# Substitutions in a minibinder against a YcgL domain protein

The target was the YcgL domain-containing protein B1A74_02065 from Ectothiorhodospiraceae.

Target sequence: MQCYVYRATRRADTYVYLPEKDDFSDLPDTLMKALGSLEFALEFELTPDRTLAQEDPQKVLANLQDQGFHLQVPPREDKLDPWQGGAPG

Starting binder sequence: SEEERAKMKKLLEERVEELKKKGELTKEGMKETFDEFVKENIPEGEEGDEMVIFLFLFMIKLFKYLKNN

Here is the predicted structure of the unmutated complex.
Amino acid sequence: MQCYVYRATRRADTYVYLPEKDDFSDLPDTLMKALGSLEFALEFELTPDRTLAQEDPQKVLANLQDQGFHLQVPPREDKLDPWQGGAPG
Amino acid sequence: SEEERAKMKKLLEERVEELKKKGELTKEGMKETFDEFVKENIPEGEEGDEMVIFLFLFMIKLFKYLKNN
């Protein structure tokens, strides 16, 4: 499946993946405001075995199919599971 | 702060549970609910923006959980 990657300019290492170029209609307006300007970075073919630097390709594929987008944030700063409050820095 | 994040997560969780009870737990319903929640509870600015992104990631996990349970 073709994947279009956008960089959020207001945050480090924050990216939005889309299955269709420039189609942000599935993202809430307040999320788009918080992300700021999104700059197109690259497009590539995403397959279940495609190696990604910081993401699981199968998770990204599922999100694109189910949600219409995938939001990538830095794992070290945004440990957003219910256990995050117990982990030091 | 972590206490603010925990408080906001709980408030958002309650909002989403109400949406499920209404039978409106859909992508459109969640999107509208999230926008309303943020406008009501989260101040604009850099710290608010970080809270918005945090809460959205939490809401996506919660949405998947509630759809399956």

Every structure and effect described here came from computed predictions, not measurements.

## 1. P43G

Modelling said that P43G left the strength of the interface about the same, so the starting design remained the current lead. Binder position 43 lay in a loop, where neither proline nor the more flexible glycine made lasting contact with the target.

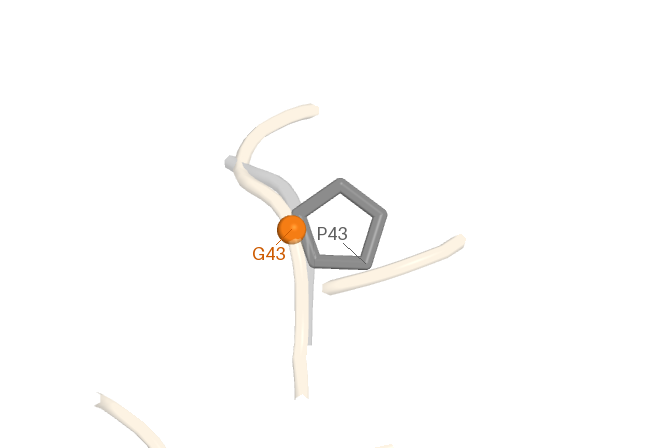
P43G, with the old side chain gray and the new one orange; target residues, blue elsewhere, are too distant to appear. Throughout, dashed lines are the polar contacts of just the one model drawn; the text counts only contacts that most of the models share.

## 2. I53V

For I53V, the predicted outcome was essentially unchanged affinity, and isoleucine stayed. On binder helix 3, I53 rested against target R11, A34 and L35. Valine, one carbon smaller, kept only R11. Binder V52 gained contact with target L31, while binder F54 lost target L80. A smaller hydrophobic side chain apparently sufficed here.

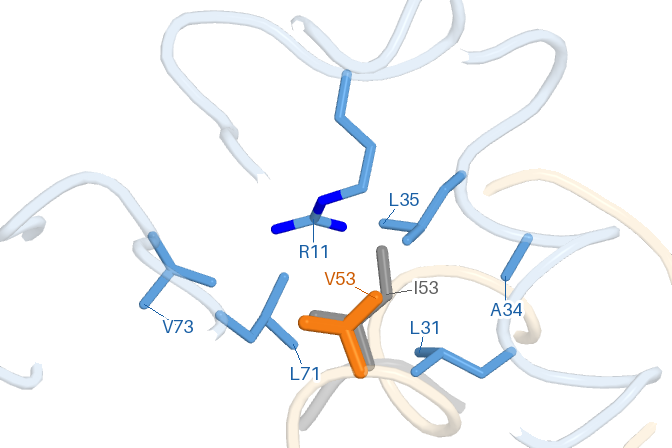
I53V among target R11, L31, A34 and L35.

## 3. L57D

With L57D on the binder, predicted binding was level with the current lead, which was retained. L57, on helix 3, lay against target L71, V73 and L80, whereas aspartate only grazed V73. The binder shifted: its K31 met target D26, its R5 approached the like-charged target R76, and its F54 left target L80. A charge beside hydrophobic residues is usually costly, so the contacts did not readily explain this tolerance.

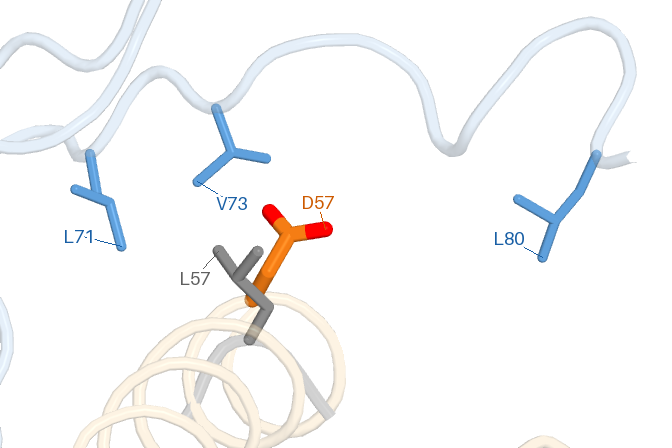
L57D beside target L71, V73 and L80.

## 4. V38I

Swapping in V38I gave a design expected to bind much like the current lead, and it was not kept. Both side chains reached from binder helix 2 to target T30, so the extra carbon found no new partner. Elsewhere, binder F54 lost contact with target L80.

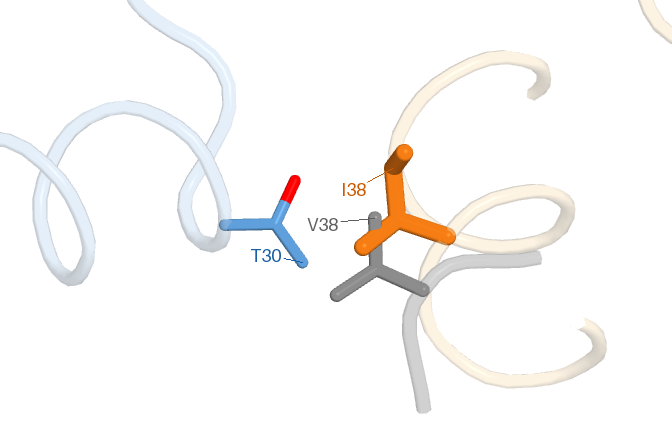
V38I next to target T30.

## 5. F56M

Modelling indicated that F56M strengthened the interface, and this design became the current lead. On binder helix 3, F56 sat against a hydrophobic patch formed by target P28, L31 and F69. Methionine kept those partners and also reached L71. In addition, binder K27 and K31 settled against target D26, and binder I60 against target F69. A flexible nonpolar chain may have fitted the patch better than a rigid ring, letting its neighbours close in.

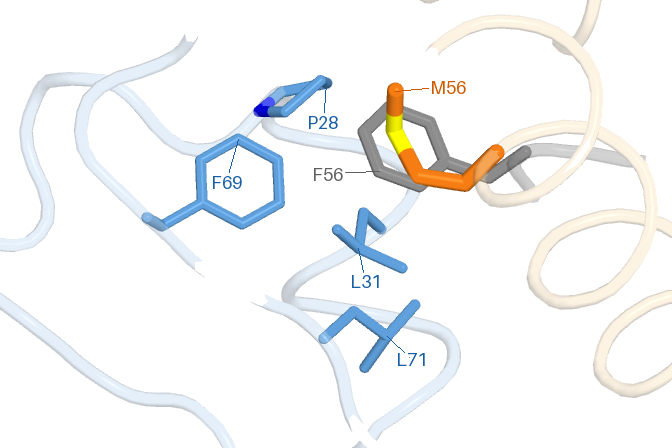
F56M with target P28, L31, F69 and L71.

## 6. R5K

For R5K, the prediction was no real change in affinity, so arginine remained. R5, on binder helix 1, had no stable target partner, and lysine merely brushed target L80. A salt bridge appeared between binder K9 and target D81, without evident benefit.

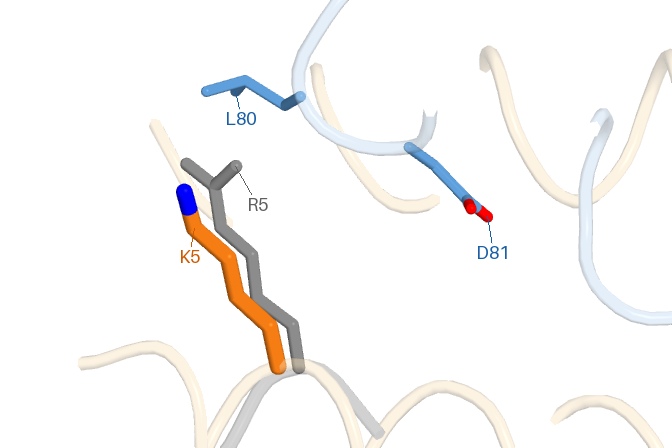
R5K near target L80 and D81.

## 7. K39R

K39R on the binder left computed binding flat against the current lead and was not carried forward. On helix 2, lysine leaned on target T30, while arginine instead formed a salt bridge with target D29. Ion pairs compete with water, so this one may only have offset the lost packing.

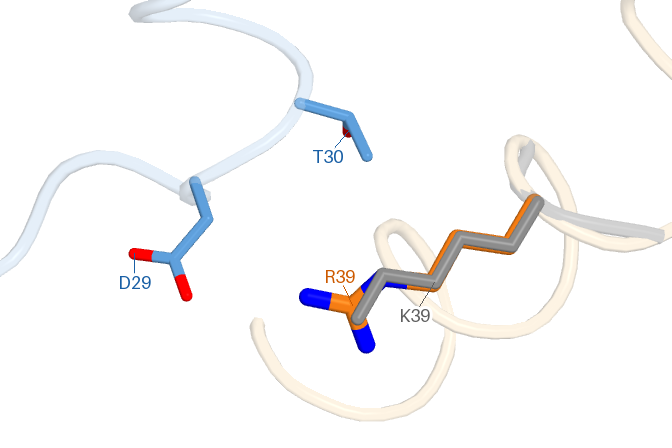
K39R alongside target D29 and T30.

## 8. K61R

With K61R swapped in, the design was predicted to bind about as well as the current lead, which stood. K61, on binder helix 3, skimmed target W83 and Q84, and arginine skimmed target G86. The charge was preserved, and one marginal contact replaced others.

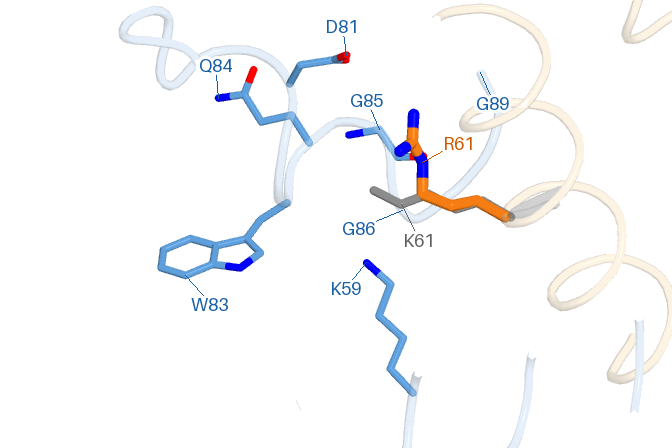
K61R with nearby target residues, including W83, Q84 and G86.

## 9. I60A

According to the prediction, I60A left the interface about as strong, and it was set aside. I60, on binder helix 3, contacted target Q67 and F69, while alanine scarcely reached N63 and Q67. Binder V52 picked up target L31, and binder D35 lost its packing against target T30. Bulk at position 60 seemed dispensable.

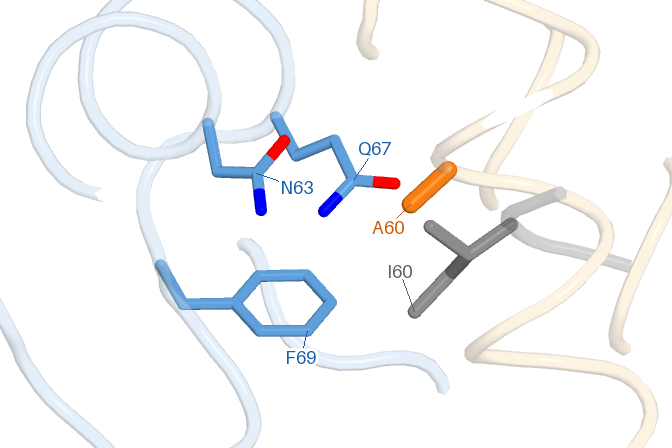
I60A facing target N63, Q67 and F69.

## 10. E13V

The computed outcome for E13V was similar affinity, and glutamate was retained. E13, on binder helix 1, made only glancing contact with target P88, and valine made no persistent contact. There was probably little here to gain or lose.

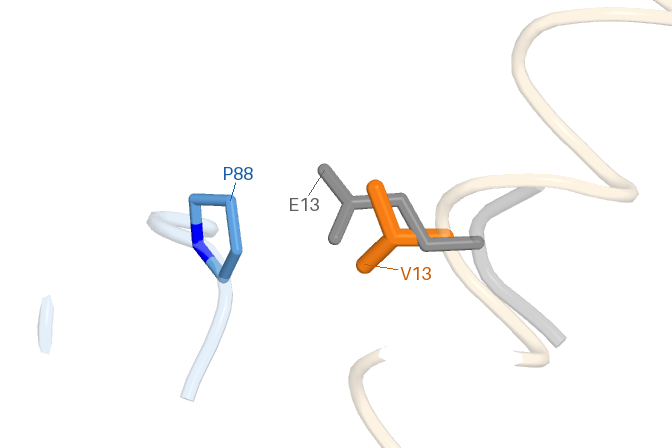
E13V near target P88.

## 11. F63Y

With F63Y on the binder, predicted binding held level, and the current lead was unchanged. F63, on helix 3, lightly touched target D66 and Q67. Tyrosine, which adds a hydroxyl to the ring, lay more fully against D66, but this brought no clear advantage.

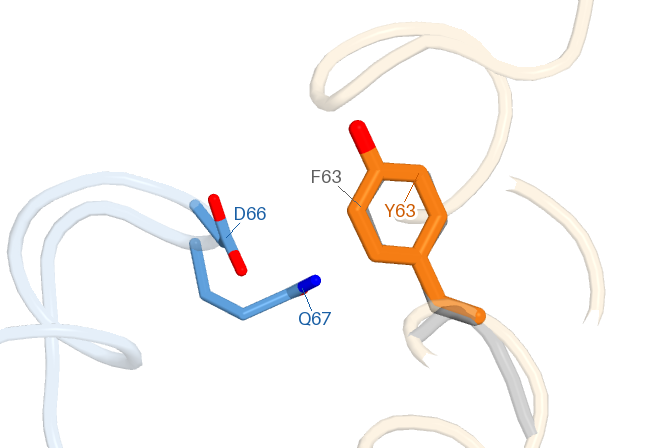
F63Y beside target D66 and Q67.

## 12. F63Q

Swapping in F63Q produced a binder expected to match the current lead, so phenylalanine stayed. Glutamine replaced the ring's faint contacts with target D66 and Q67 by a hydrogen bond to Q67. Together with trial 11, this suggested that this polar stretch of the target accepted aromatic and polar partners about equally.

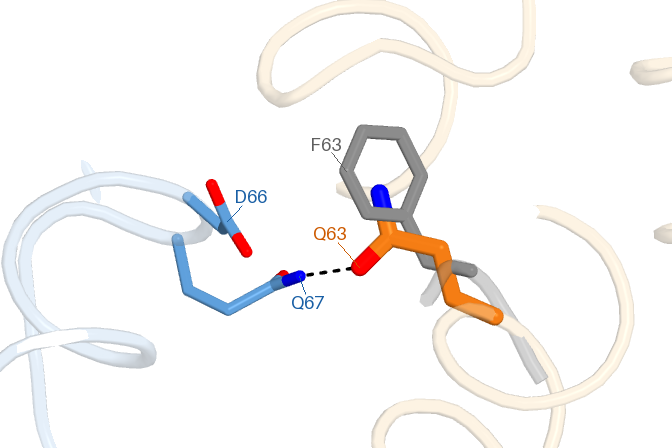
F63Q beside target D66 and Q67.

## 13. D35S

Modelling said that D35S roughly preserved interface strength, and it was not adopted. D35, on binder helix 2, nestled against target P28, D29 and T30, hydrogen bonding to the backbone of D29 and T30 and to the T30 side chain. It also sat close to the negative charge of D29.

Serine made only a hydrogen bond to target D29. Binder K39 gained a salt bridge to that residue, while binder K31 lost target L27. Relief of repulsion and the new ion pair may have balanced the losses.

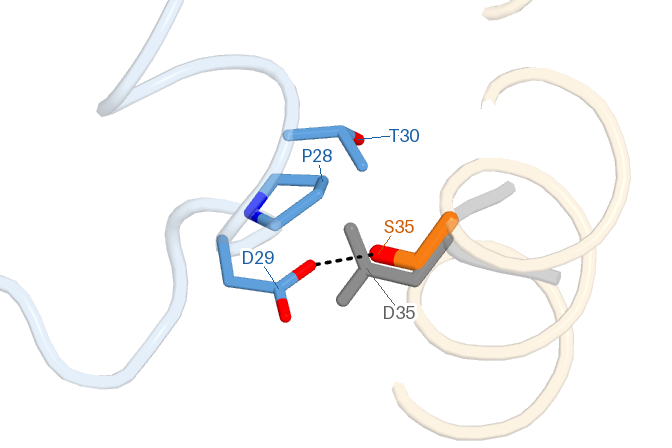
D35S with target P28, D29 and T30.

## 14. I53N

For I53N, the predicted outcome was a loss of affinity, and the substitution was discarded. In the current lead, I53 on helix 3 pressed against target R11 and L35. Asparagine only brushed these and target L31, A34, L71 and V73. Binder V52 gained target L31, and binder K31 lost target D26.

These surroundings were largely nonpolar, so the amide probably gave up water without finding hydrogen bonds in return. The earlier tolerance of valine pointed to polarity, more than size, as the cause.

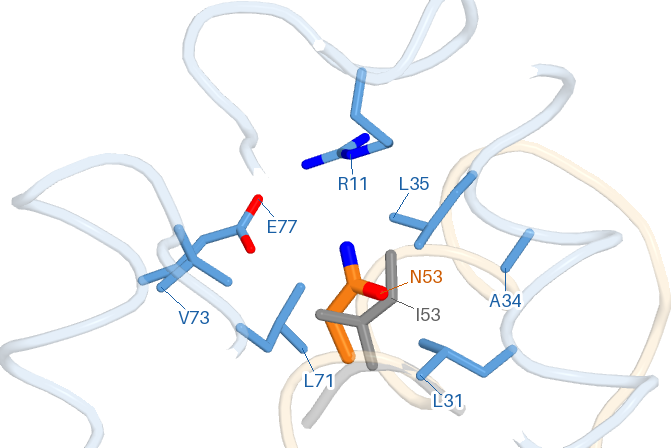
I53N among target R11, L31, A34, L35, L71 and V73.

## 15. E2Y

With E2Y on the binder, predicted binding rose, and this design became the current lead. E2, near the start of helix 1, had no lasting target contact, whereas tyrosine just reached target W83. Elsewhere, binder E50 came near the like-charged target E77, normally an unfavourable arrangement. An aromatic neighbour for the tryptophan might have helped, but so faint a contact did not explain the gain.

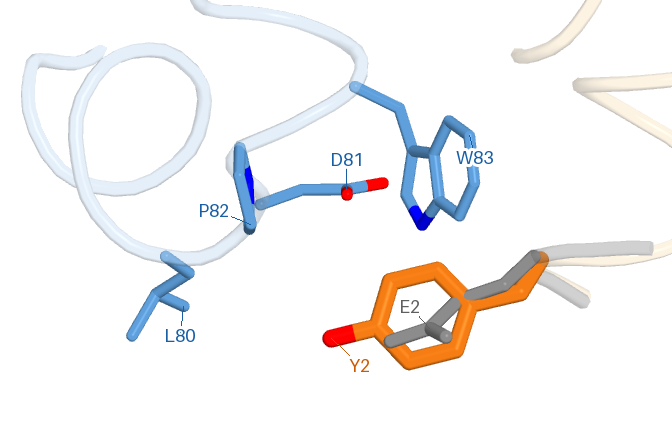
E2Y near target L80, D81, P82 and W83.

## 16. K9M

Swapping in K9M gave a design predicted to bind like the current lead, and lysine was kept. K9, on binder helix 1, grazed target W83, while methionine rested against target P82. This nonpolar pairing was chemically reasonable but offered no clear benefit.

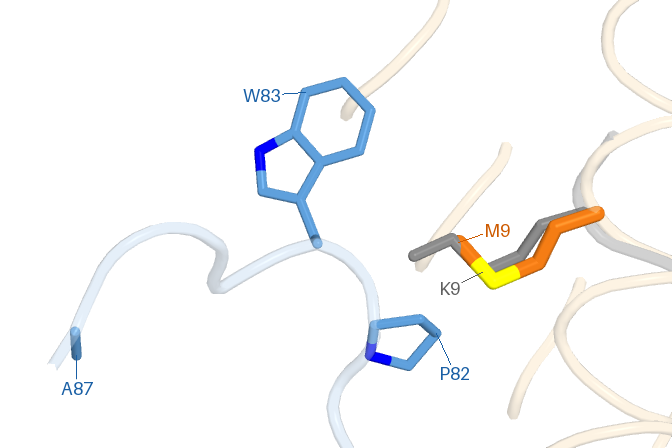
K9M with target P82, W83 and A87.

## The final design and what the predictions favored

The best design carried E2Y+F56M and was predicted to bind far better than the starting design, with a confidently modelled interface.

Final binder sequence: SYEERAKMKKLLEERVEELKKKGELTKEGMKETFDEFVKENIPEGEEGDEMVIFLMLFMIKLFKYLKNN

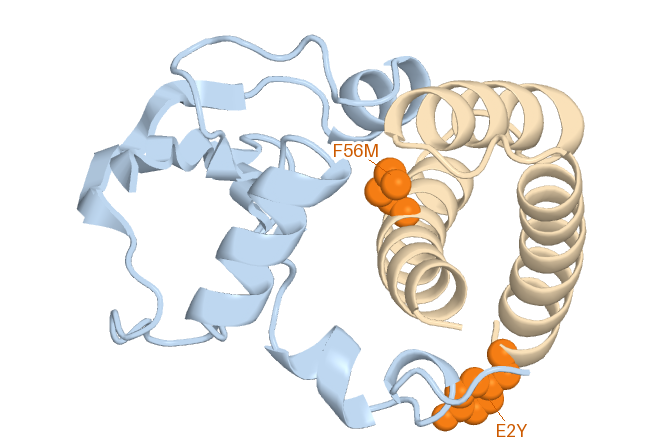
The final complex, with the target pale blue, the binder pale orange and the side chains of E2Y+F56M as orange spheres.

Binder helices 2 and 3 carried the modelled interface. On helix 2, K27, K31, F34, D35, V38 and K39 covered the target from S25 to T30. On helix 3, V52, I53, M56, L57 and I60 met a mostly hydrophobic surface that included target L31, A34, L35, F69, L71 and V73. Salt bridges joined binder K27, E44, D49, E50 and K67 to target D26, K33, R10, R11 and D66, respectively, although none of these was tested by substitution.

The predictions favored methionine over phenylalanine at binder position 56 and a branched hydrophobic residue, isoleucine or valine, at 53. They also favored tyrosine over glutamate at 2, for unclear reasons. Binder positions 35, 38, 39, 57, 60 and 63 tolerated the alternatives tried, and a new salt bridge or hydrogen bond was no guarantee of better predicted binding. The thing to avoid was asparagine, and by inference similar polar side chains, at binder position 53, facing the target's nonpolar surface.